Side-chain replacements in a minibinder against an FCP1 homology domain

An arginine on a helix of the FCP1 homology domain-containing protein from Candidatus Uhrbacteria meets the starting minibinder in several ways at once: through its charge, through packing along its side chain, and through its backbone. The surrounding site is largely basic, with a phenylalanine and an aspartate on one loop. The binder is a helical chain of 77 residues.

Target sequence: MLDIPHRLGIDIGKVIVDGARNDGTDTAFFSDNFLRTTALPGAFEVIHKLVAQFGPENVFLVSKCGPRVQEKSLTWLAHHNFWKQTGMNPRAYRFCLRRPEKAAICKTLGITHFIDDRAEILVSMQGIVTHRYMFNPTDRELQRYAEHMQGEQVVRSWQELEPLILNTLR

Starting binder sequence: RKMTDEEFIEKFKEIARIAEGEDDEDKMDRVQEALLLLAENAKNPKARKALLILAEAAEDPKKRKELLELFKKFVSQ

Modelled complex:
């Protein structure tokens, strides 16, 4: 039987939206051609599967960024048909401006699984979010925060991440 | 009305001063937002493109060090 619902929180930048430039084209997310920025490989497909497992009411995007990046992110998601392709509720996003707010949002929503590329963010969620996944960090990021890690799981792709999350739901 | 070159430079210097204070993820998000706002007011397409590149550098940990050094030079002028 069940009991405590599992809820998934997902960062947007460098987790769903590829923050790196694409092969020397002017398609960086902070350029005027930001709608041409691609999604990270497997992101939409794996999120679709996770939405089916968690339930659409239990999956949220949670991103810390300023108002202009918030608008760019929403425009990008709509342009790429993210909500339809993943099955996420198109209102299931939360933005904030400061780190303590990001952790507070996760606590209020009862987030049990969180995915972010930044170690500092995941460390701030220790004691709040049970399963913390560090998405494709640089070696420097890992080295810099190694002594602060307390069970965060490093993954290098959505394909690697999917089974790790699914195994926690059994 | 677009801003003068002097107003533009002064706004850029203000952004650089914000970057000198606390150095953390929240500050760099605020710096990025301010750079994006300034780019909206750039009358020169090359200046606009340069500001957008700096806004991306604020998000990228590898490029942040270069951005902070650039800001230090600007403030010392």
């Amino acid at each position: 039987m069940l009991d405590i619902p599992h809820r998934l929180g997902i960062d947007i930048g460098k987790v769903i939206v590829d923050g790196a430039r694409n092969d020397g084209t002017d398609t960086a997310f902070f350029s005027d051609n930001f709608l041409r920025t691609t999604a990270l490989p497997g992101a939409f497909e794996v999120i679709h599967k996770l939405v089916a497992q968690f339930g659409p009411e239990n999956v949220f995007l949670v991103s810390k960024c300023g108002p202009r990046v918030q608008e760019k992110s929403l425009t990008w998601l709509a342009h790429h048909n993210f909500w339809k392709q993943t099955g996420m509720n198109p209102r299931a996003y939360r933005f904030c401006l400061r780190r303590p707010e990001k952790a507070a949002i996760c606590k209020t929503l009862g987030i049990t699984h969180f995915i972010d590329d930044r170690a500092e963010i995941l460390v701030s969620m220790q004691g709040i979010v049970t399963h913390r996944y560090m998405f494709n960090p640089t070696d420097r990021e890992l080295q810099r925060y190694a002594e602060h890690m307390q069970g965060e799981q490093v993954v290098r792709s959505w394909q690697e991440l999917e089974p790790l999350i699914l195994n926690t739901l059994r | 009305r677009k801003m003068t070159d002097e107003e533009f430079i002064e706004k850029f210097k203000e952004i650089a001063r914000i970057a000198e204070g606390e150095d953390d993820e929240d500050k760099m998000d605020r710096v990025q937002e301010a750079l994006l706002l300034l780019a909206e007011n750039a009358k020169n397409p090359k200046a606009r493109k340069a500001l957008l590149i700096l806004a991306e550098a604020a998000e990228d940990p590898k490029k942040r060090k270069e951005l902070l050094e650039l800001f230090k030079k600007f403030v010392s002028q």

All structures and binding changes here come from computational assessment of predicted interfaces, and none is measured.

The arginine is target R68, which faces binder E33, L36, L37 and E40 on helix 2. Earlier in that helix, binder E25 pairs with target R118, and binder D26 and D29 with target K64. Binder helix 3 lies against the target loop carrying F30, S31 and D32. Each trial alters the parent sequence, meaning the best binder up to that point, and is compared with it.

Trial 1 replaces L with V at position 37, and the variant is predicted to bind more tightly than the parent sequence. Both side chains rest against target R68, so the contacts do not explain the gain, although the shorter valine may fit more easily beside the arginine. V37 is carried forward.

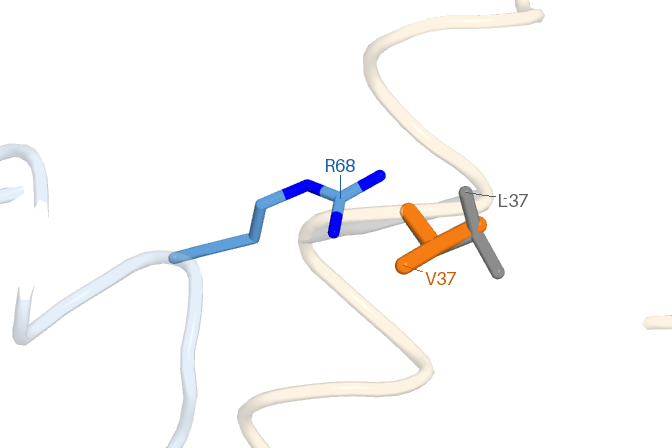
L to V at position 37 beside target R68, with the old side chain in gray, the new one in orange and the target in blue. Only one of the repeated predictions is pictured each time, with dashes for its possible hydrogen bonds; the description keeps to bonds found in a majority of the models.

Trial 2 combines E to Q at position 25 with Q to M at position 32, and predicted affinity worsens sharply. Binder E25 forms a salt bridge with target R118 and a backbone hydrogen bond to target K64, though it lies near the acidic target E120. Binder Q32 leans on target F30. The variant cannot be placed reliably on the target. Losing the charge that pairs with R118 is a plausible cause, but the methionine may contribute, and neither replacement is kept.

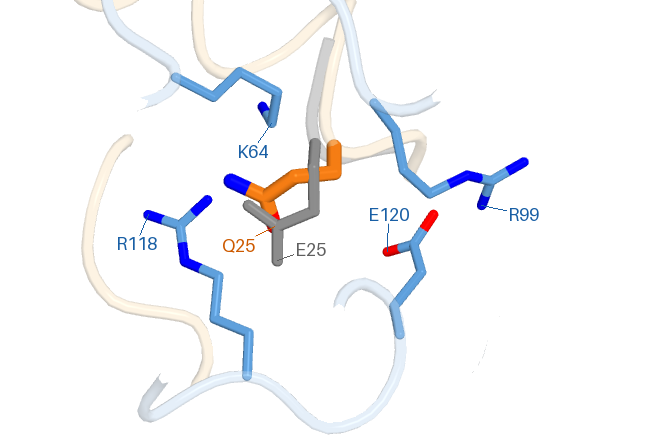
E to Q at position 25, with target K64, R99, R118 and E120.

Trial 3 introduces L to K at position 52 and E to Q at position 59, which the model expects to weaken the interface greatly. On helix 3, binder L52 touches target S31, while binder E59 lies against target F30 and makes a backbone hydrogen bond to target K14. No dependable complex emerges for the variant. Both changes make the binder more positive, which may suit a basic site poorly, and the lysine also displaces a nonpolar contact. The parent sequence stands.

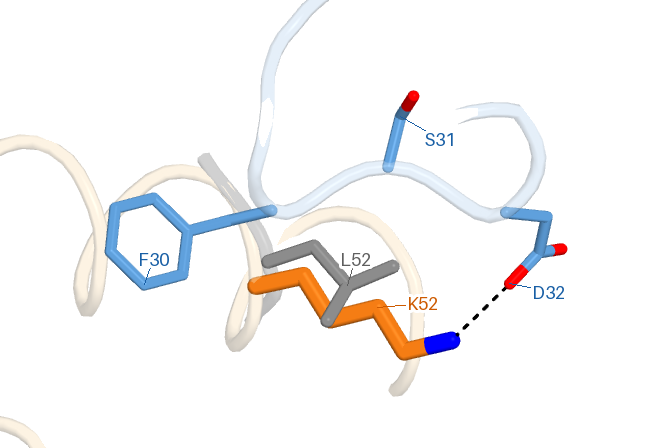
L to K at position 52, with target F30, S31 and D32.

In trial 4, the computed effect of K to E at position 62 is to raise affinity. The lysine, in the binder loop after helix 3, has no lasting contact with the target. The glutamate hydrogen bonds to target T138 and lies against target R140, forming a salt bridge with it. This new attachment apparently outweighs the loss of a contact between binder E56 and target N22, and E62 is retained.

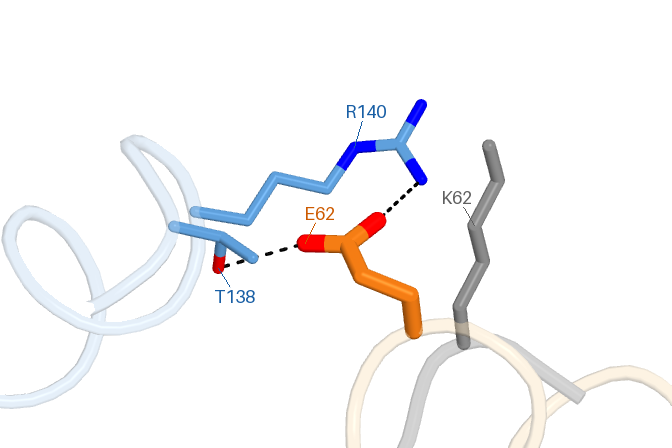
K to E at position 62, with target T138 and R140.

Trial 5, E to R at position 62, gives a modelled complex that is less tight than that of the parent sequence. The arginine still touches target T138, but the hydrogen bond and the salt bridge with target R140 are gone. A long polar side chain thus seems insufficient here without a charge complementary to R140. The glutamate stays.

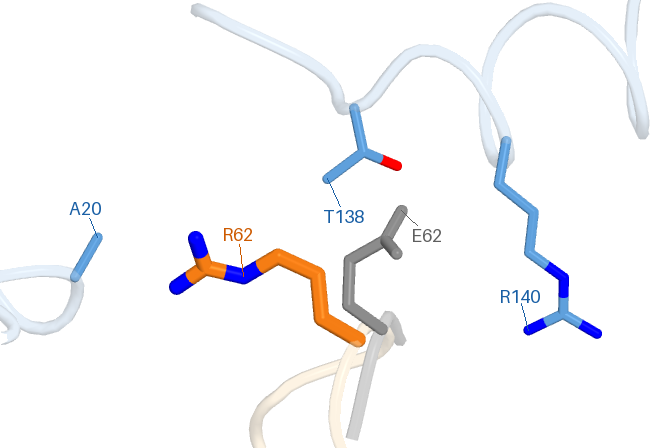
E to R at position 62, with target A20, T138 and R140.

Trial 6 tests E to K at position 33, and predicted affinity falls steeply. Binder E33 sits against target P67 and R68, hydrogen bonding to the backbone of R68 and pairing with its charged side chain. Lysine cannot accept such a hydrogen bond and would bring like charges together, which may be why the variant has no credible binding geometry. It is discarded.

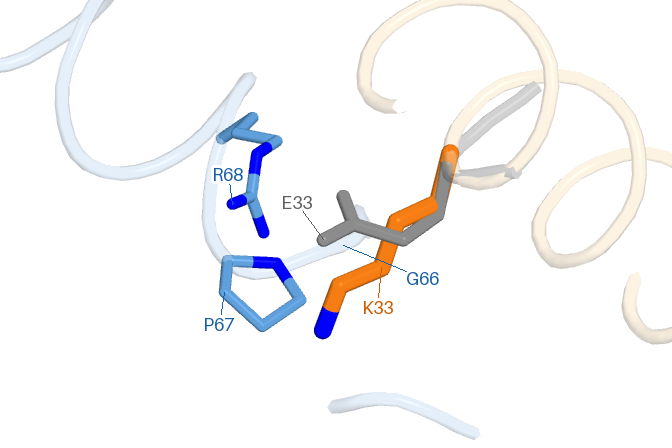
E to K at position 33, laid onto the parent pose, with target G66, P67 and R68.

In trial 7, the model indicates that E to H at position 33 severely weakens the interface. The position of the binder on the target is again uncertain. Histidine can form hydrogen bonds, but its mostly neutral ring probably cannot engage both the backbone and the charge of target R68 as the carboxylate does. E33 remains.

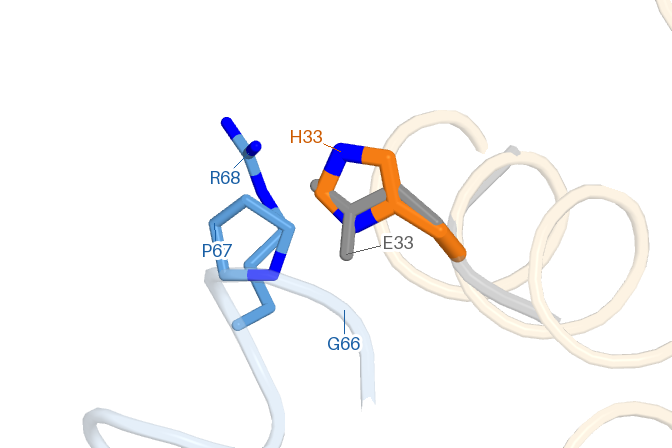
E to H at position 33, laid onto the parent pose, with target G66, P67 and R68.

For trial 8, the expected effect of E to M at position 33 is much lower affinity. Methionine is flexible and roughly the size of glutamate, so it could in principle preserve the packing against target P67 and R68, yet no reliable complex results and the parent sequence is unchanged. With basic, aromatic and nonpolar replacements all faring badly, the likely requirement is the carboxylate itself.

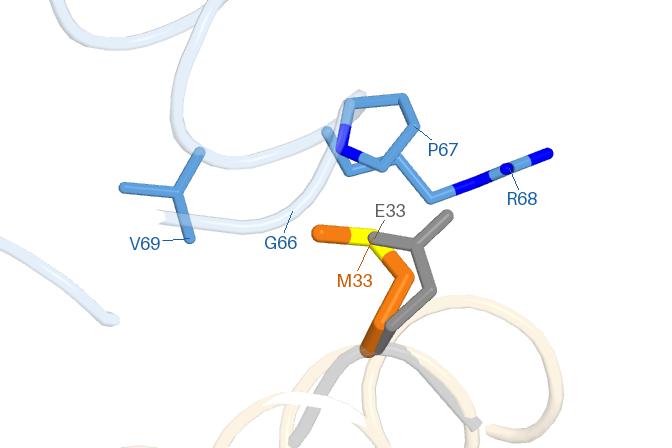
E to M at position 33, laid onto the parent pose, with target G66, P67, R68 and V69.

Trial 9 pairs I to M at position 18 with A to G at position 50, and the variant is predicted to bind more tightly than the parent sequence. These positions, in binder helices 1 and 3, make no persistent target contact before or after. Elsewhere, binder D24 and D26 gain salt bridges with target R99, while binder E25 loses its backbone hydrogen bond to target K64. A small adjustment in the packing of the helices could account for this, though neither replacement can be credited alone. Both are carried forward.

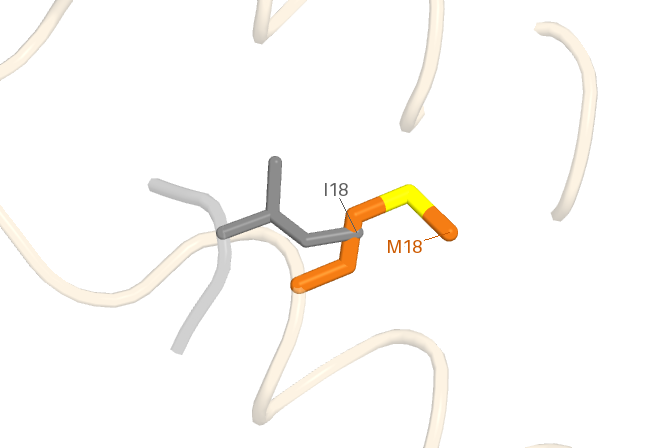
I to M at position 18, with no target residue near enough to be drawn.

Trial 10 makes the replacement D to E at position 26, and computed affinity worsens. The aspartate forms salt bridges with target K64 and R99, rests against target R98 and R99, and hydrogen bonds to the R99 backbone. The glutamate engages only R98, through packing and a salt bridge. Target R99 also exchanges binder D24 for binder E25 as a partner, and binder L52 gains contact with target F30. Since the charge is unchanged, the extra methylene presumably carries the carboxylate beyond its best position. D26 is kept.

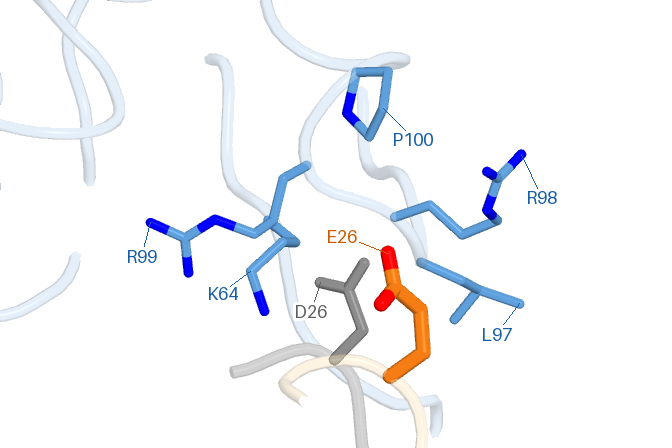
D to E at position 26, with target K64, R98 and R99.

Trial 11 joins E to M at position 59 with D to N at position 60, and the model finds the interface strengthened. Binder E59 lies against target F30, whereas M59 only grazes target K14, as position 60 does both before and after. Binder L52 gains contact with F30, and binder D24 and D26 lose their salt bridges with target R99. Better nonpolar packing around the phenylalanine is possible, but the contacts offer no clear explanation. Both replacements enter the parent sequence.

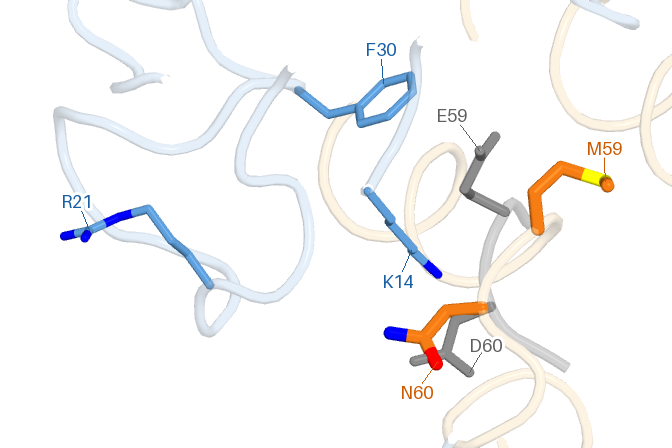
E to M at position 59 and D to N at position 60, with target K14, R21 and F30.

In trial 12, R to Q at position 48 lowers predicted affinity by a wide margin. Binder R48, on helix 3, lies against target D32 and forms a salt bridge with it. The shorter, neutral glutamine scarcely reaches the aspartate, and the hydrogen bond from binder E62 to target T138 also disappears. This acidic spot in a basic site appears to need a positive partner, and R48 stays.

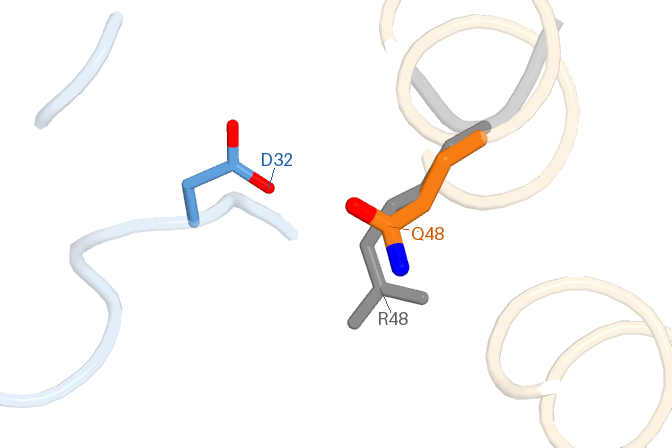
R to Q at position 48, with target D32.

Trial 13, R to K at position 48, yields a complex modelled as far less tight than that of the parent sequence. Lysine keeps the charge but holds no stable contact with target D32, and binder E62 again loses its hydrogen bond to target T138. Charge alone therefore seems inadequate; the longer reach and planar guanidinium of arginine probably matter too. The lysine is not adopted.

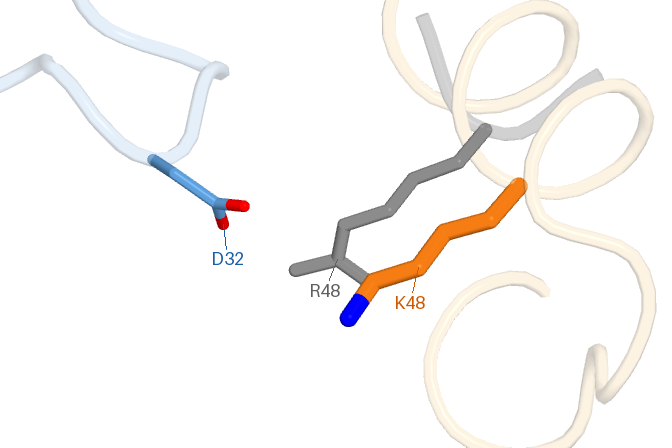
R to K at position 48, with target D32.

Trial 14 examines E to D at position 40, and expected affinity drops sharply. The aspartate keeps the salt bridge with target R68 but no longer packs against it. Binder E33 loses its own salt bridge with R68, and binder L36 and L52 leave target F30. Binder D23 and D24 gain salt bridges with target R144 and R99 respectively, while binder R30 nears the like charge of target R98. The shorter side chain may shift the whole binder, at a cost the new ion pairs do not repay. E40 is retained.

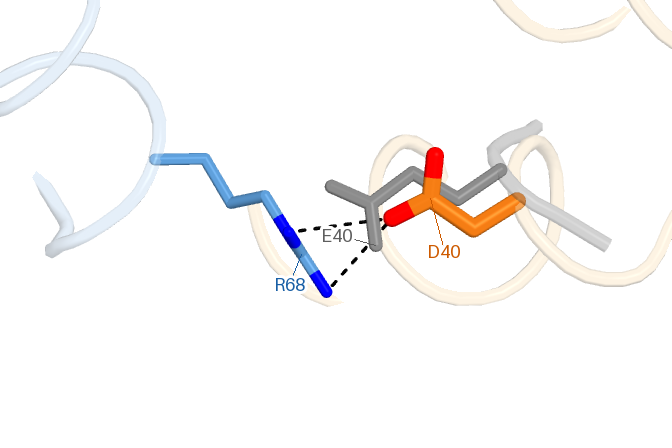
E to D at position 40, with target R68.

Trial 15 combines D to Y at position 26 with E to D at position 40, which according to the model greatly weakens the interface. The variant has no trustworthy placement. Tyrosine puts a bulky neutral ring where binder D26 engages target K64 and the backbone of target R99, and position 40 is again shortened beside target R68. Because D40 is very damaging alone, the share due to tyrosine is uncertain. Neither is kept.

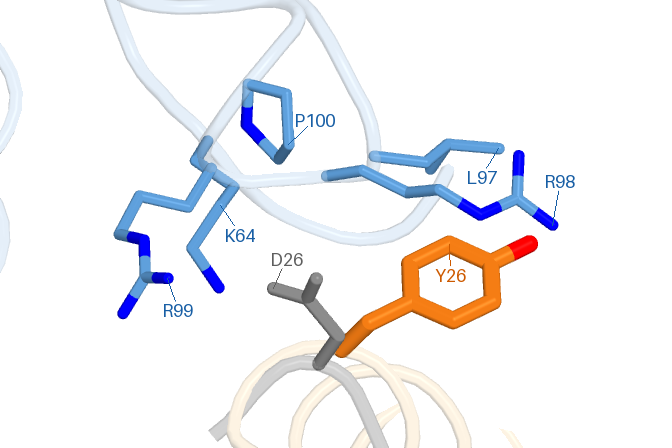
D to Y at position 26, laid onto the parent pose, with target K64, R98 and R99.

In trial 16, the computed effect of E to R at position 25 together with E to M at position 40 is a large loss of affinity. The replacements remove the acidic partners of target R118 and R68 respectively, and no well-defined complex is obtained. Any relief of repulsion from target E120 is apparently too small to compensate, although the two changes cannot be separated. Both glutamates remain.

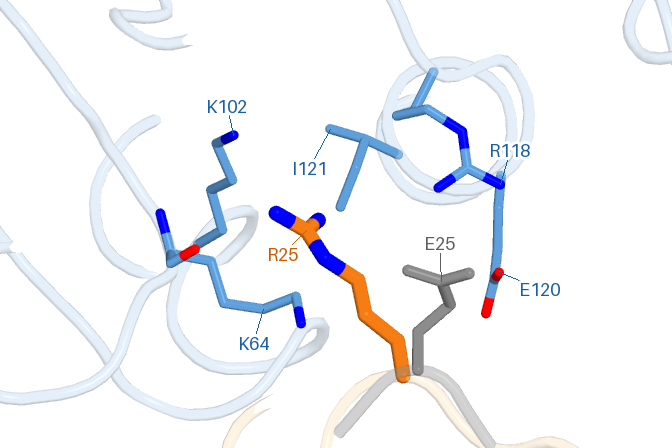
E to R at position 25, laid onto the parent pose, with target K64, R118 and E120.

Trial 17 applies E to K at position 62, and the variant is predicted to bind less tightly than the parent sequence. Restoring the starting lysine removes the hydrogen bond to target T138, the salt bridge with target R140 and the packing against both. This agrees with trials 4 and 5 in suggesting a preference for an acid here, and E62 is kept.

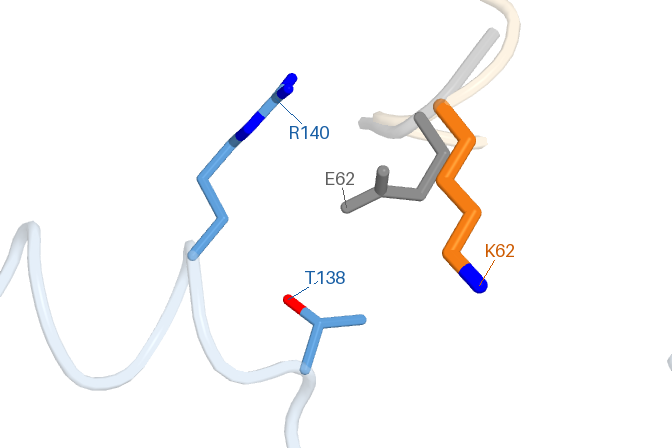
E to K at position 62, with target T138 and R140.

The best design overall is that of trial 11, which is predicted to bind far better than the starting binder. It carries M18, V37, G50, M59, N60 and E62.

Final binder sequence: RKMTDEEFIEKFKEIARMAEGEDDEDKMDRVQEALLVLAENAKNPKARKGLLILAEAAMNPEKRKELLELFKKFVSQ

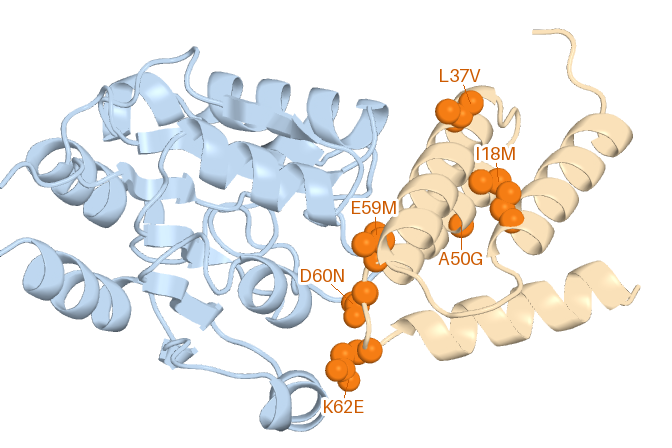
The final complex, with the target in pale blue, the binder in pale orange and side chains that differ from the start as orange spheres.

The predictions favor a binder whose helix 2 presents acids of particular lengths to this basic site. Target R68 is best served by glutamates at binder positions 33 and 40, with valine preferred to leucine at 37. The shorter aspartate is favored at position 26, where it meets target K64 and the backbone of target R99. Binder E25 and D29 extend this acidic face, though neither is tested alone. Beyond that helix, the predictions favor arginine at position 48 for target D32 and glutamate at position 62 for target T138 and R140. Binder Q32, L36, L52 and E56 surround target F30, with their individual importance unresolved, and M18 with G50, like M59 with N60, is supported only as a pair.

The changes to avoid, on the same predictions, are neutralizing or reversing the charges that face the target's arginines, and assuming that side chains of equal charge are interchangeable. Glutamate at 26, aspartate at 40 and lysine at 48 each preserve charge and lose predicted affinity, which suggests that this target needs each charge delivered with a matching reach and shape.